# Mutating a nanobody against a Burkholderiales DUF3037 protein

The target is a DUF3037 domain-containing protein from Burkholderiales: MTALPESSLRYDYAIVRVVPRVERGEFMNVGVIVLCGPANFLACSFEYNRDRLRALDPQLDMDMLDNSLNAFRSACVKGDNSNSRSLRNVFDFLVATRSAVLQVSPVHSGFSRQIDTVVESLMARFVRLP

The starting nanobody, numbered sequentially rather than by an antibody scheme: QVQLVESGGGLVQAGGSLRLSCAASGFTSSIRETWWYRQAPGKEREWVAAINSRGSSTWYADSVKGRFTISRDNAKNTVYLQMNSLKPEDTAVYYCNVVEYVVGRSNREYWGQGTQVTVSA

Modelled complex:
């Protein structure tokens, strides 16, 4: 088990956003992506409420959204996990995402002694409604 | 050891229903999203539906929206795929897939052995 406390490690993260109409500049946070190279760790997670997205834009193409999120997650999962440089490349590619409905926030950094808690912490802080 | 066991497949007439189960055991991580895939003879494996670990979000491929419903029972560590209004083109081997994000190791992707669904005209 690798549950023992570890030294604080720097991680990079970004927030995944649904942007129904780019020209309006309105968006909703729907997920996170996290990279910690030293821990050989790349992960993403998504959560969103369809009614809230419909309220943001009644014309939002939910099929396109579902397909875009599936593609994003598939690319994240398929990164070469035996190679930390490959994980960085996947992260960099994904955070540059600009599609019809998805964009990604600027990249930010944090530190954690338990990298396996970071995804949940960011989801709770930035994505889930209270 | 991690195990994924699919069940619930079989032969059904077009328009019928089946419920598939994916029972999981042996996971240690809290980040366990479950996806259903299918593979028809001579075709590449394609995704069908997904559910996050909390059960609060679900996703569906266009070809199954409105007919299939994914759900989970965390007390039983089981994910279900309810398939209604089945069509012959739904005939395939259905696989469940779980990814466990693990610090210090490669991402862990697990596949079940699959369950056959056959939909006759």
């Amino acid at each position: 088990m690798t549950a023992l406390p570890e030294s604080s490690l720097r991680y990079d993260y970004a927030i995944v956003r649904v942007v129904p109409r780019v020209e309006r500049g309105e968006f909703m946070n729907v997920g996170v992506i996290v990279l910690c190279g030293p821990a050989n760790f790349l992960a993403c997670s998504f959560e969103y409420n369809r009614d809230r997205l419909r309220a943001l834009d009644p014309q939002l193409d939910m099929d396109m959204l579902d397909n875009s999120l599936n593609a994003f997650r598939s690319a994240c999962v398929k990164g070469d996990n035996s190679n930390s440089r490959s994980l960085r490349n996947v992260f960099d590619f994904l955070v540059a995402t600009r599609s019809a409905v998805l964009q990604v926030s600027p990249v930010h950094s944090g530190f954690s002694r338990q990298i396996d808690t970071v995804v949940e912490s960011l989801m709770a802080r930035f994505v889930r409604l209270p | 050891q991690v195990q994924l066991v699919e069940s619930g497949g079989g032969l059904v007439q077009a328009g019928g229903s089946l419920r598939l189960s994916c029972a999981a055991s042996g996971f240690t991580s809290s980040i366990r999203e479950t996806w259903w895939y299918r593979q028809a003879p001579g075709k590449e494996r394609e995704w069908v539906a997904a559910i996050n670990s909390r059960g609060s979000s679900t996703w569906y491929a266009d070809s199954v929206k409105g007919r299939f419903t994914i759900s989970r029972d965390n007390a039983k560590n089981t994910v279900y795929l309810q398939m209604n209004s089945l069509k012959p083109e739904d005939t395939a081997v259905y696989y469940c897939n779980v990814v466990e994000y693990v610090v210090g190791r490669s991402n862990r992707e697990y596949w079940g052995q699959g369950t056959q669904v056959t939909v006759s005209a």

All structures and binding outcomes here come from prediction, and none has been measured.

## Val99→Thr + Tyr101→Trp + Gly104→Glu + Asn107→Leu

What do these four mutations in the binder's CDR3 loop do?

Result: Computed binding goes down sharply. In the starting design, Val99 rests on target Val77 and Tyr101 on target Phe41, Leu42 and Ala43, while Gly104 and Asn107 hydrogen-bond to the target's backbone. The variant cannot be placed reliably, so no single mutation can be blamed. The starting design remains the template, the best design so far.

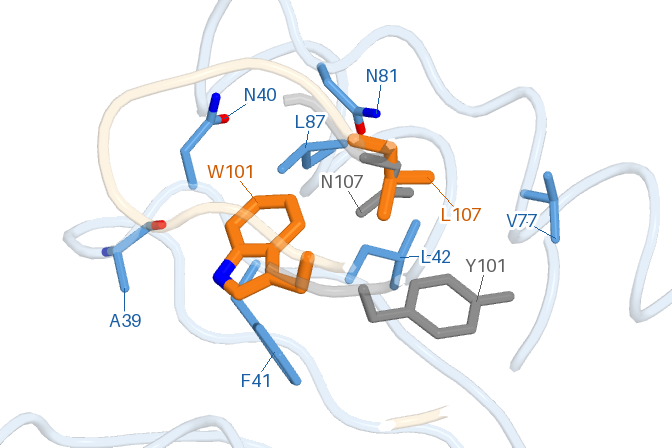
Tyr101→Trp and Asn107→Leu near target Phe41, Leu42 and Val77, with old side chains gray, new ones orange and target residues blue. The close-ups each come from a single predicted structure, whose polar contacts are dashed; the text goes by what most predictions agree on, which may be fewer bonds.

## Asn52→Leu + Asn107→Ser

How does the binder fare with an asparagine replaced in both CDR2 and CDR3?

Result: Predicted binding is much weaker. In the template, Asn52 only grazes target Phe46 and Glu47, and Asn107 hydrogen-bonds to the backbone of target Leu42. Serine may be too short for that bond, or leucine may suit its polar surroundings poorly, but there is no dependable model of the complex to check.

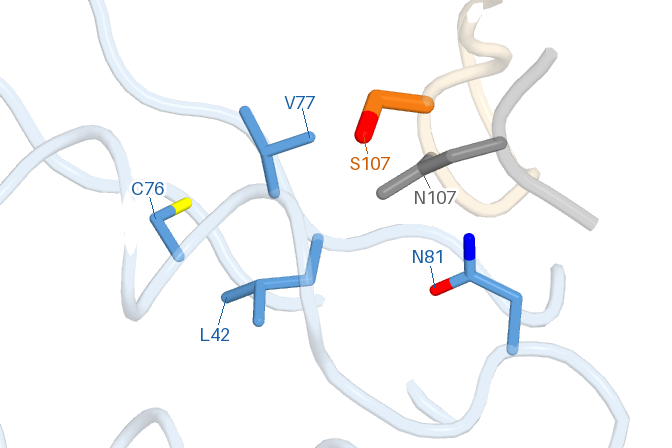
Asn107→Ser, laid onto the template's pose, near target Leu42, Cys76, Val77 and Asn81.

## Ser57→Arg + Thr58→Val

What if two neighboring CDR2 residues give up their hydroxyl groups?

Result: The pair is predicted to be very damaging. Binder Ser57 hydrogen-bonds to the backbone of target Tyr48, and the backbone of Thr58 bonds to target Arg50. The variant finds no convincing placement. Such bonds hold the chains close together, so a long arginine may be hard to accommodate.

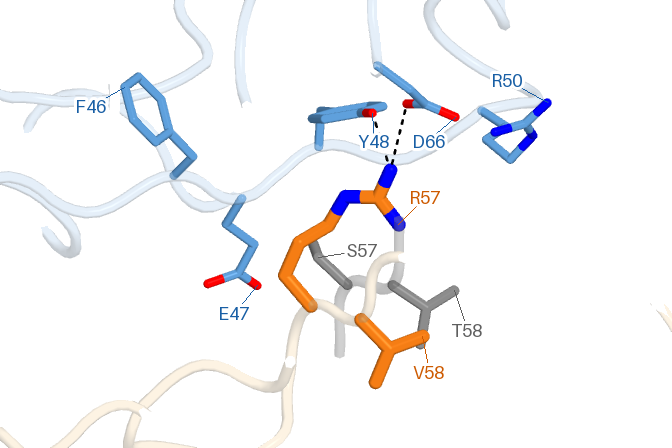
Ser57→Arg and Thr58→Val beside target Glu47, Tyr48 and Arg50.

## Glu33→Phe + Asn52→Pro

What follows from a phenylalanine in CDR1 and a proline in CDR2?

Result: Predicted affinity decreases greatly, and the binding mode becomes uncertain. Binder Glu33 forms a salt bridge with target Arg73, which an uncharged ring cannot reproduce. Asn52 makes little contact, but proline restricts the backbone and could reshape CDR2. Either effect might account for the loss.

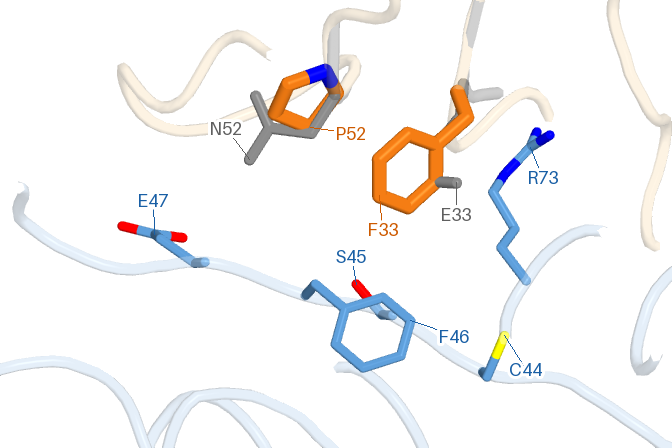
Glu33→Phe and Asn52→Pro, superimposed on the template's pose, with target Phe46, Glu47 and Arg73.

## Ser56→Thr + Trp59→Lys + Val102→Lys + Asn107→Ala

How does a variant that adds a lysine to both CDR2 and CDR3 compare?

Result: Computed binding drops steeply, leaving no trustworthy pose. In the template, Trp59 lies against target Phe46, Tyr48, Asp66 and Leu69 and hydrogen-bonds to Tyr48. A flexible, charged lysine is probably a poor substitute for that broad ring. Val102 hardly meets the target, but the bonds from Ser56 to target Glu47 and from Asn107 to target Leu42 are also at stake.

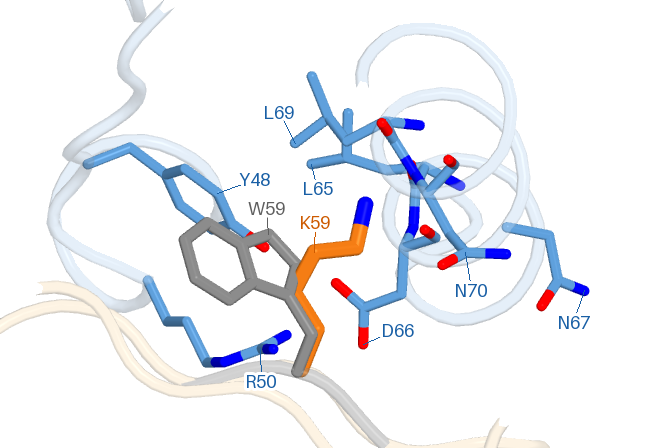
Trp59→Lys, laid onto the template's pose, among target Tyr48, Asp66 and Leu69.

## Glu33→Asp + Tyr101→Phe + Val103→Pro + Gly104→Arg

What happens when a shorter acid in CDR1 accompanies three CDR3 mutations?

Result: Predicted binding is stronger, and all four mutations enter the template. Binder Asp33 keeps the salt bridge with target Arg73. Phe101, lacking tyrosine's hydroxyl, still covers target Phe41, Leu42 and Ala43 and adds Val77, a nonpolar patch suited to a plain ring. Pro103 sits against target Phe41, Ile115 and Asp116, as valine does, and may stiffen the loop.

Arg104 preserves the backbone-to-backbone bond with target Ala39, packs against that residue and adds a bond to the backbone of target Pro38. The gain may come from extending contacts while conserving existing ones, though no mutation is tested alone.

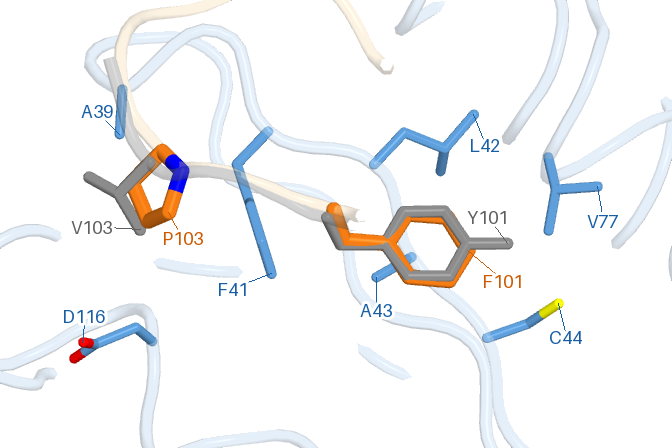
Tyr101→Phe and Val103→Pro with target Phe41, Leu42, Ala43, Val77 and Asp116.

## Trp35→Asn + Val102→Ile

What is the effect of trading a CDR1 tryptophan for a small amide while enlarging a CDR3 valine?

Result: Predicted affinity increases, and this variant becomes the template. Binder Trp35 hydrogen-bonds to target Asn70 and leans on Arg73, Val77 and Lys78, whereas Asn35 simply hydrogen-bonds to Arg73. Position 102 stays at the fringe of the interface.

Elsewhere, hydrogen bonds to target Lys78 disappear, but binder Phe101 reaches target Cys76, and binder Arg108 bonds to the backbones of target Cys76 and Val77. Removing the bulky ring may let CDR3 settle closer, although Ile102 could contribute too.

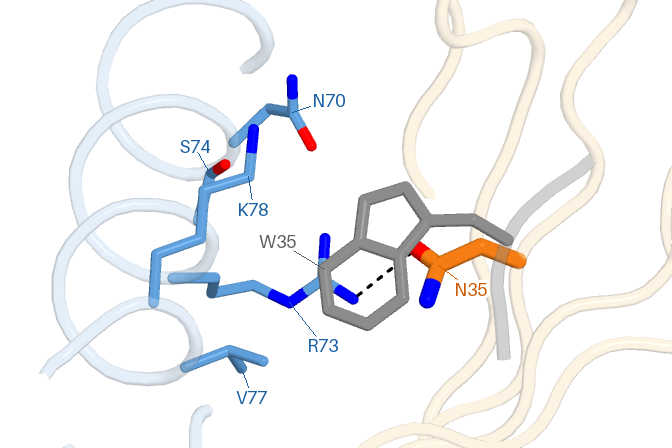
Trp35→Asn facing target Asn70, Arg73, Val77 and Lys78.

## Ser57→Asp + Arg104→Leu

What if CDR2 gains a negative charge and CDR3 loses a positive one?

Result: Computed binding goes far down, and the variant has no reliable position on the target. Aspartate cannot donate a hydrogen bond as serine can, which may break the link to the backbone of target Tyr48. Leucine could in principle keep Arg104's backbone bond to target Ala39, but might pack differently there.

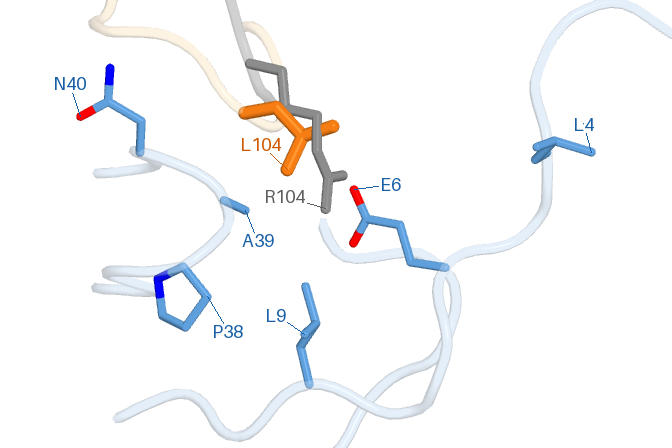
Arg104→Leu near target Pro38, Ala39 and Asn40.

## Pro103→Ile + Arg108→Lys

How does CDR3 respond to two swaps that preserve charge?

Result: They are predicted to be highly damaging. Binder Arg108 hydrogen-bonds to the target backbone at Leu42, Cys76, Val77 and Gly79, while Lys108 makes no lasting contact. Arginine's flat guanidinium group can bridge several carbonyls, so its shape may matter beyond its charge. Ile103 also loses proline's contacts with target Phe41 and Asp116, keeping Ile115 and adding Ala39.

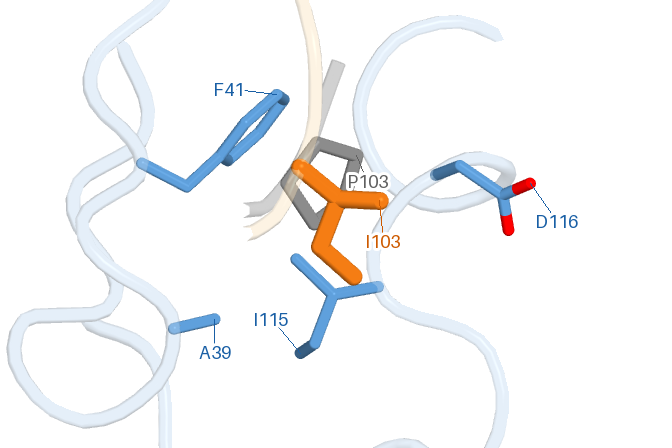
Pro103→Ile among target Ala39, Phe41, Ile115 and Asp116.

## Asn35→Asp + Pro103→Ser + Arg104→Asn + Arg108→Tyr

What comes of another acid in CDR1 and three neutral polar residues in CDR3?

Result: Predicted binding is weaker. Binder Asp35 gains a salt bridge to target Arg73, but Asp33 loses its own. Ser103 exchanges proline's packing for hydrogen bonds to target Asp116, and Asn104 holds on to target Ala39. Tyr108 bonds to the backbone of target Asn40 and Leu42 but gives up the stretch from Cys76 to Asn81. The new polar contacts apparently do not repay these losses.

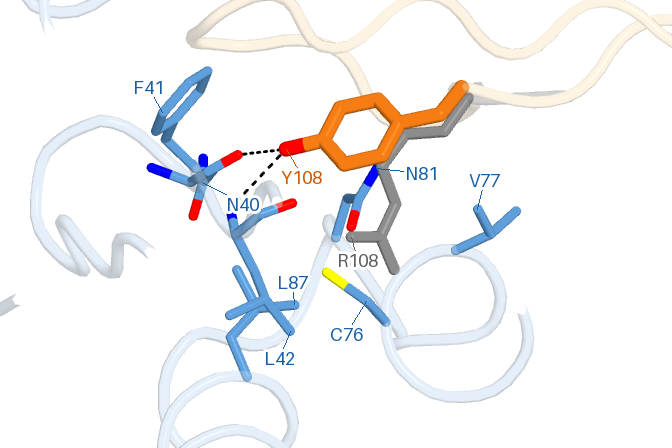
Arg108→Tyr with target Asn40, Leu42, Cys76 and Val77.

## Ser57→Phe + Asn107→Leu

What happens when a polar residue turns hydrophobic in each of CDR2 and CDR3?

Result: Predicted affinity decreases sharply, with no credible complex. In this template Asn107 only brushes target Asn81, so suspicion falls more on position 57. Phenylalanine lacks the hydroxyl that bonds to the backbone of target Tyr48, and its ring may crowd the site.

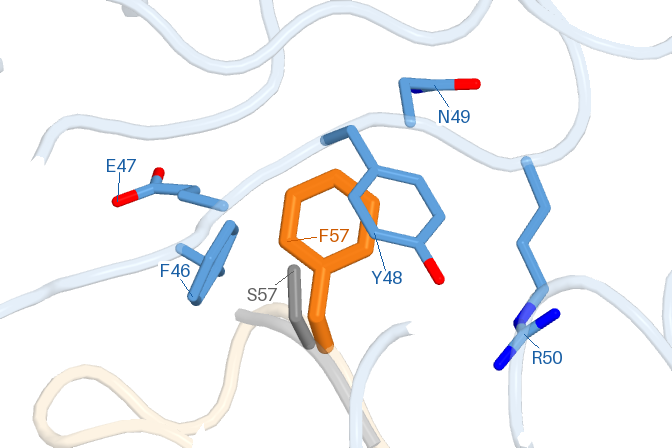
Ser57→Phe, overlaid on the template's pose, beside target Glu47, Tyr48 and Arg50.

## Ser106→His + Arg108→Ala

What if one CDR3 side chain grows while another shrinks?

Result: Computed binding goes down a long way. Ala108 retains none of arginine's contacts with the target. His106 packs against target Asn81 in place of a backbone hydrogen bond, and binder Asn107 picks up contacts with the same residue. These seem too little to replace the arginine's network, consistent with the lysine variant.

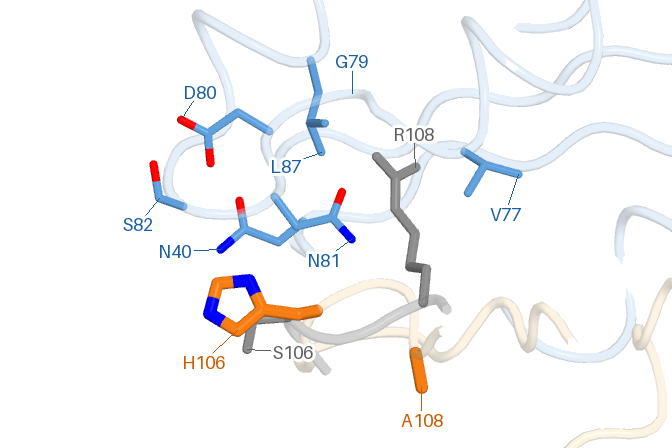
Arg108→Ala and Ser106→His near target Val77, Gly79 and Asn81.

## Ala50→Leu + Ser57→Thr + Val99→Glu + Phe101→Met

How do two larger CDR2 residues combine with a glutamate and a methionine in CDR3?

Result: Predicted binding is far weaker. Binder Leu50 now presses on target Arg73, Glu99 forms a salt bridge with it, and Thr57 keeps the bond to target Tyr48. However, Met101 touches only target Ala43 and Val77, abandoning Phe41, Leu42 and Cys76. Binder Asn35 also loses its bond to Arg73, and binder Lys65 its salt bridge to target Asp66. Reduced nonpolar packing and competition around Arg73 are both plausible causes.

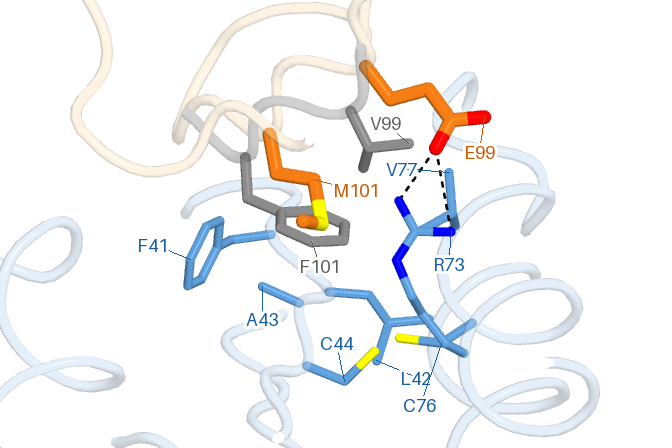
Phe101→Met and Val99→Glu with target Phe41, Ala43, Arg73 and Val77.

## Asn52→Gln + Ser56→Glu + Pro103→Leu + Arg108→Ser

What do longer polar residues in CDR2 do alongside a leucine and a serine in CDR3?

Result: The set is predicted to be severely damaging, and no clear pose emerges. In the template, Asn52 bonds to the backbone of target Phe46 and Ser56 to target Glu47, which could repel an incoming glutamate. The variant also replaces Pro103 and the well-connected Arg108, so several explanations remain open.

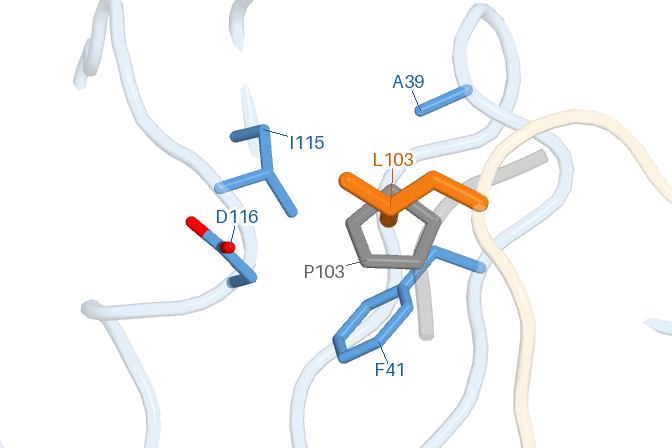
Pro103→Leu beside target Ala39, Phe41, Ile115 and Asp116.

## Ser30→Gly + Ser56→Lys

What if a CDR1 serine becomes glycine and a CDR2 serine becomes lysine?

Result: Computed binding goes up, and both mutations join the template. Position 30 has no stable contact with the target before or after. Lys56 lies against target Glu47 without serine's hydrogen bond, and binder Asn52 gains a bond to that glutamate. A positive charge near the acid may help, but Lys56 forms no modelled salt bridge, and the contacts do not fully explain the gain.

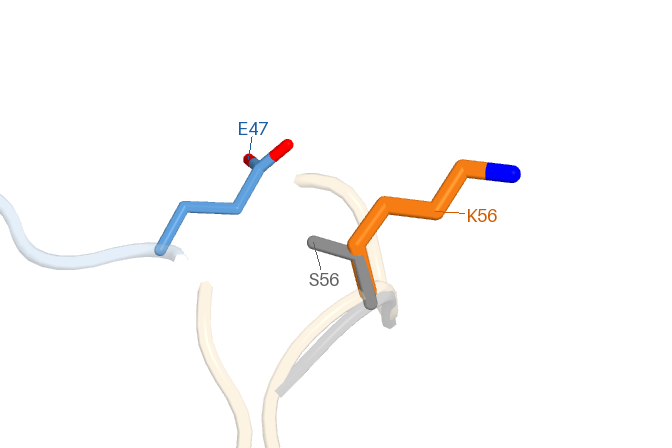
Ser56→Lys next to target Glu47.

## Ser57→Thr + Thr58→Gln + Ile102→Leu + Pro103→Lys

How does the binder fare with an adjacent pair changed in both CDR2 and CDR3?

Result: Predicted affinity decreases. Thr57 and Gln58 maintain the bonds to target Tyr48 and Arg50, and Leu102 remains peripheral. Lys103 gains a salt bridge with target Asp116 but leaves Ile115. Binder Phe101 also slips off target Phe41, and framework Trp47 loses its bond to target Asn70. Proline's packing and rigidity may be worth more than the added charge pair.

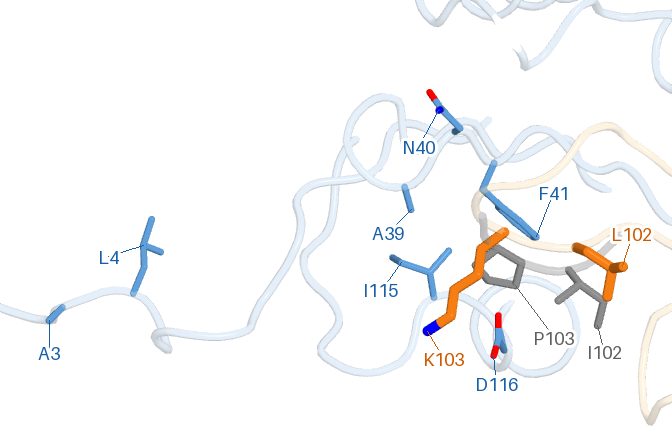
Pro103→Lys and Ile102→Leu near target Asn40, Phe41, Ile115 and Asp116.

## Asp33→Gln + Lys56→Arg + Arg104→Tyr + Arg108→Trp

What follows from replacing four charged residues across the three loops?

Result: Predicted binding is much weaker, and the variant cannot be positioned with confidence. Neutral glutamine cannot keep Asp33's salt bridge to target Arg73. Aromatic rings replace Arg104, which contacts target Ala39, and Arg108, which in this template bonds to the backbone of target Leu42. Arg56 preserves the charge near target Glu47 and looks the mildest change, though the effects cannot be separated.

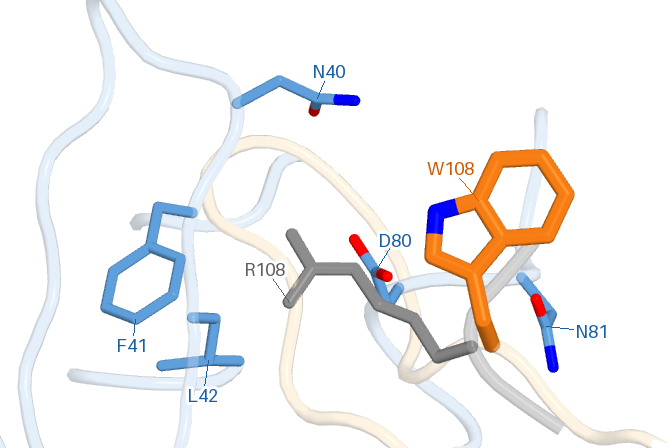
Arg108→Trp, laid onto the template's pose, with target Asn40, Leu42 and Asn81.

## The final design and what this target wants

The best design carries Ser30→Gly + Glu33→Asp + Trp35→Asn + Ser56→Lys + Tyr101→Phe + Val102→Ile + Val103→Pro + Gly104→Arg. Its predicted binding is far stronger than the starting nanobody's, and its interface is modelled with confidence.

Its sequence is: QVQLVESGGGLVQAGGSLRLSCAASGFTSGIRDTNWYRQAPGKEREWVAAINSRGKSTWYADSVKGRFTISRDNAKNTVYLQMNSLKPEDTAVYYCNVVEFIPRRSNREYWGQGTQVTVSA

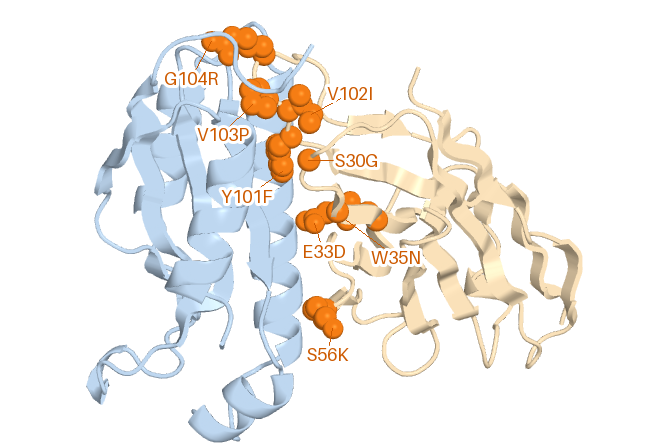
The whole final complex, with the target pale blue, the binder pale orange and side chains that differ from the start as orange spheres.

In CDR1, the predictions favor an acid at position 33 and a small neutral amide at 35, both engaging target Arg73. Variants that bring another acid to this arginine lose an existing interaction with it.

In CDR2, they favor Trp59 spread across target Phe46, Tyr48, Asp66 and Leu69, and the small hydroxyl side chain of Ser57 at the backbone of Tyr48. Polar or positive residues, Asn52, Arg54 and Lys56, surround target Glu47. The framework contributes too, with Trp47 on target Asn70 and Lys65 paired with target Asp63 and Asp66.

In CDR3, they favor nonpolar packing: Val99 on target Val77, the Phe101 ring across target Phe41, Leu42, Ala43, Cys76 and Val77, and Pro103 against target Phe41, Ile115 and Asp116. Arg104 holds target Ala39 through its backbone, and Arg108 reaches the target's backbone at Leu42.

The predictions argue against neutralizing binder position 33, putting bulk or charge at 57, removing the rings at 59 and 101, or replacing Pro103 or Arg108. Because every variant combines mutations, these preferences are inferences. Across them, a new salt bridge does not raise computed binding when established packing and hydrogen bonds are lost along with it.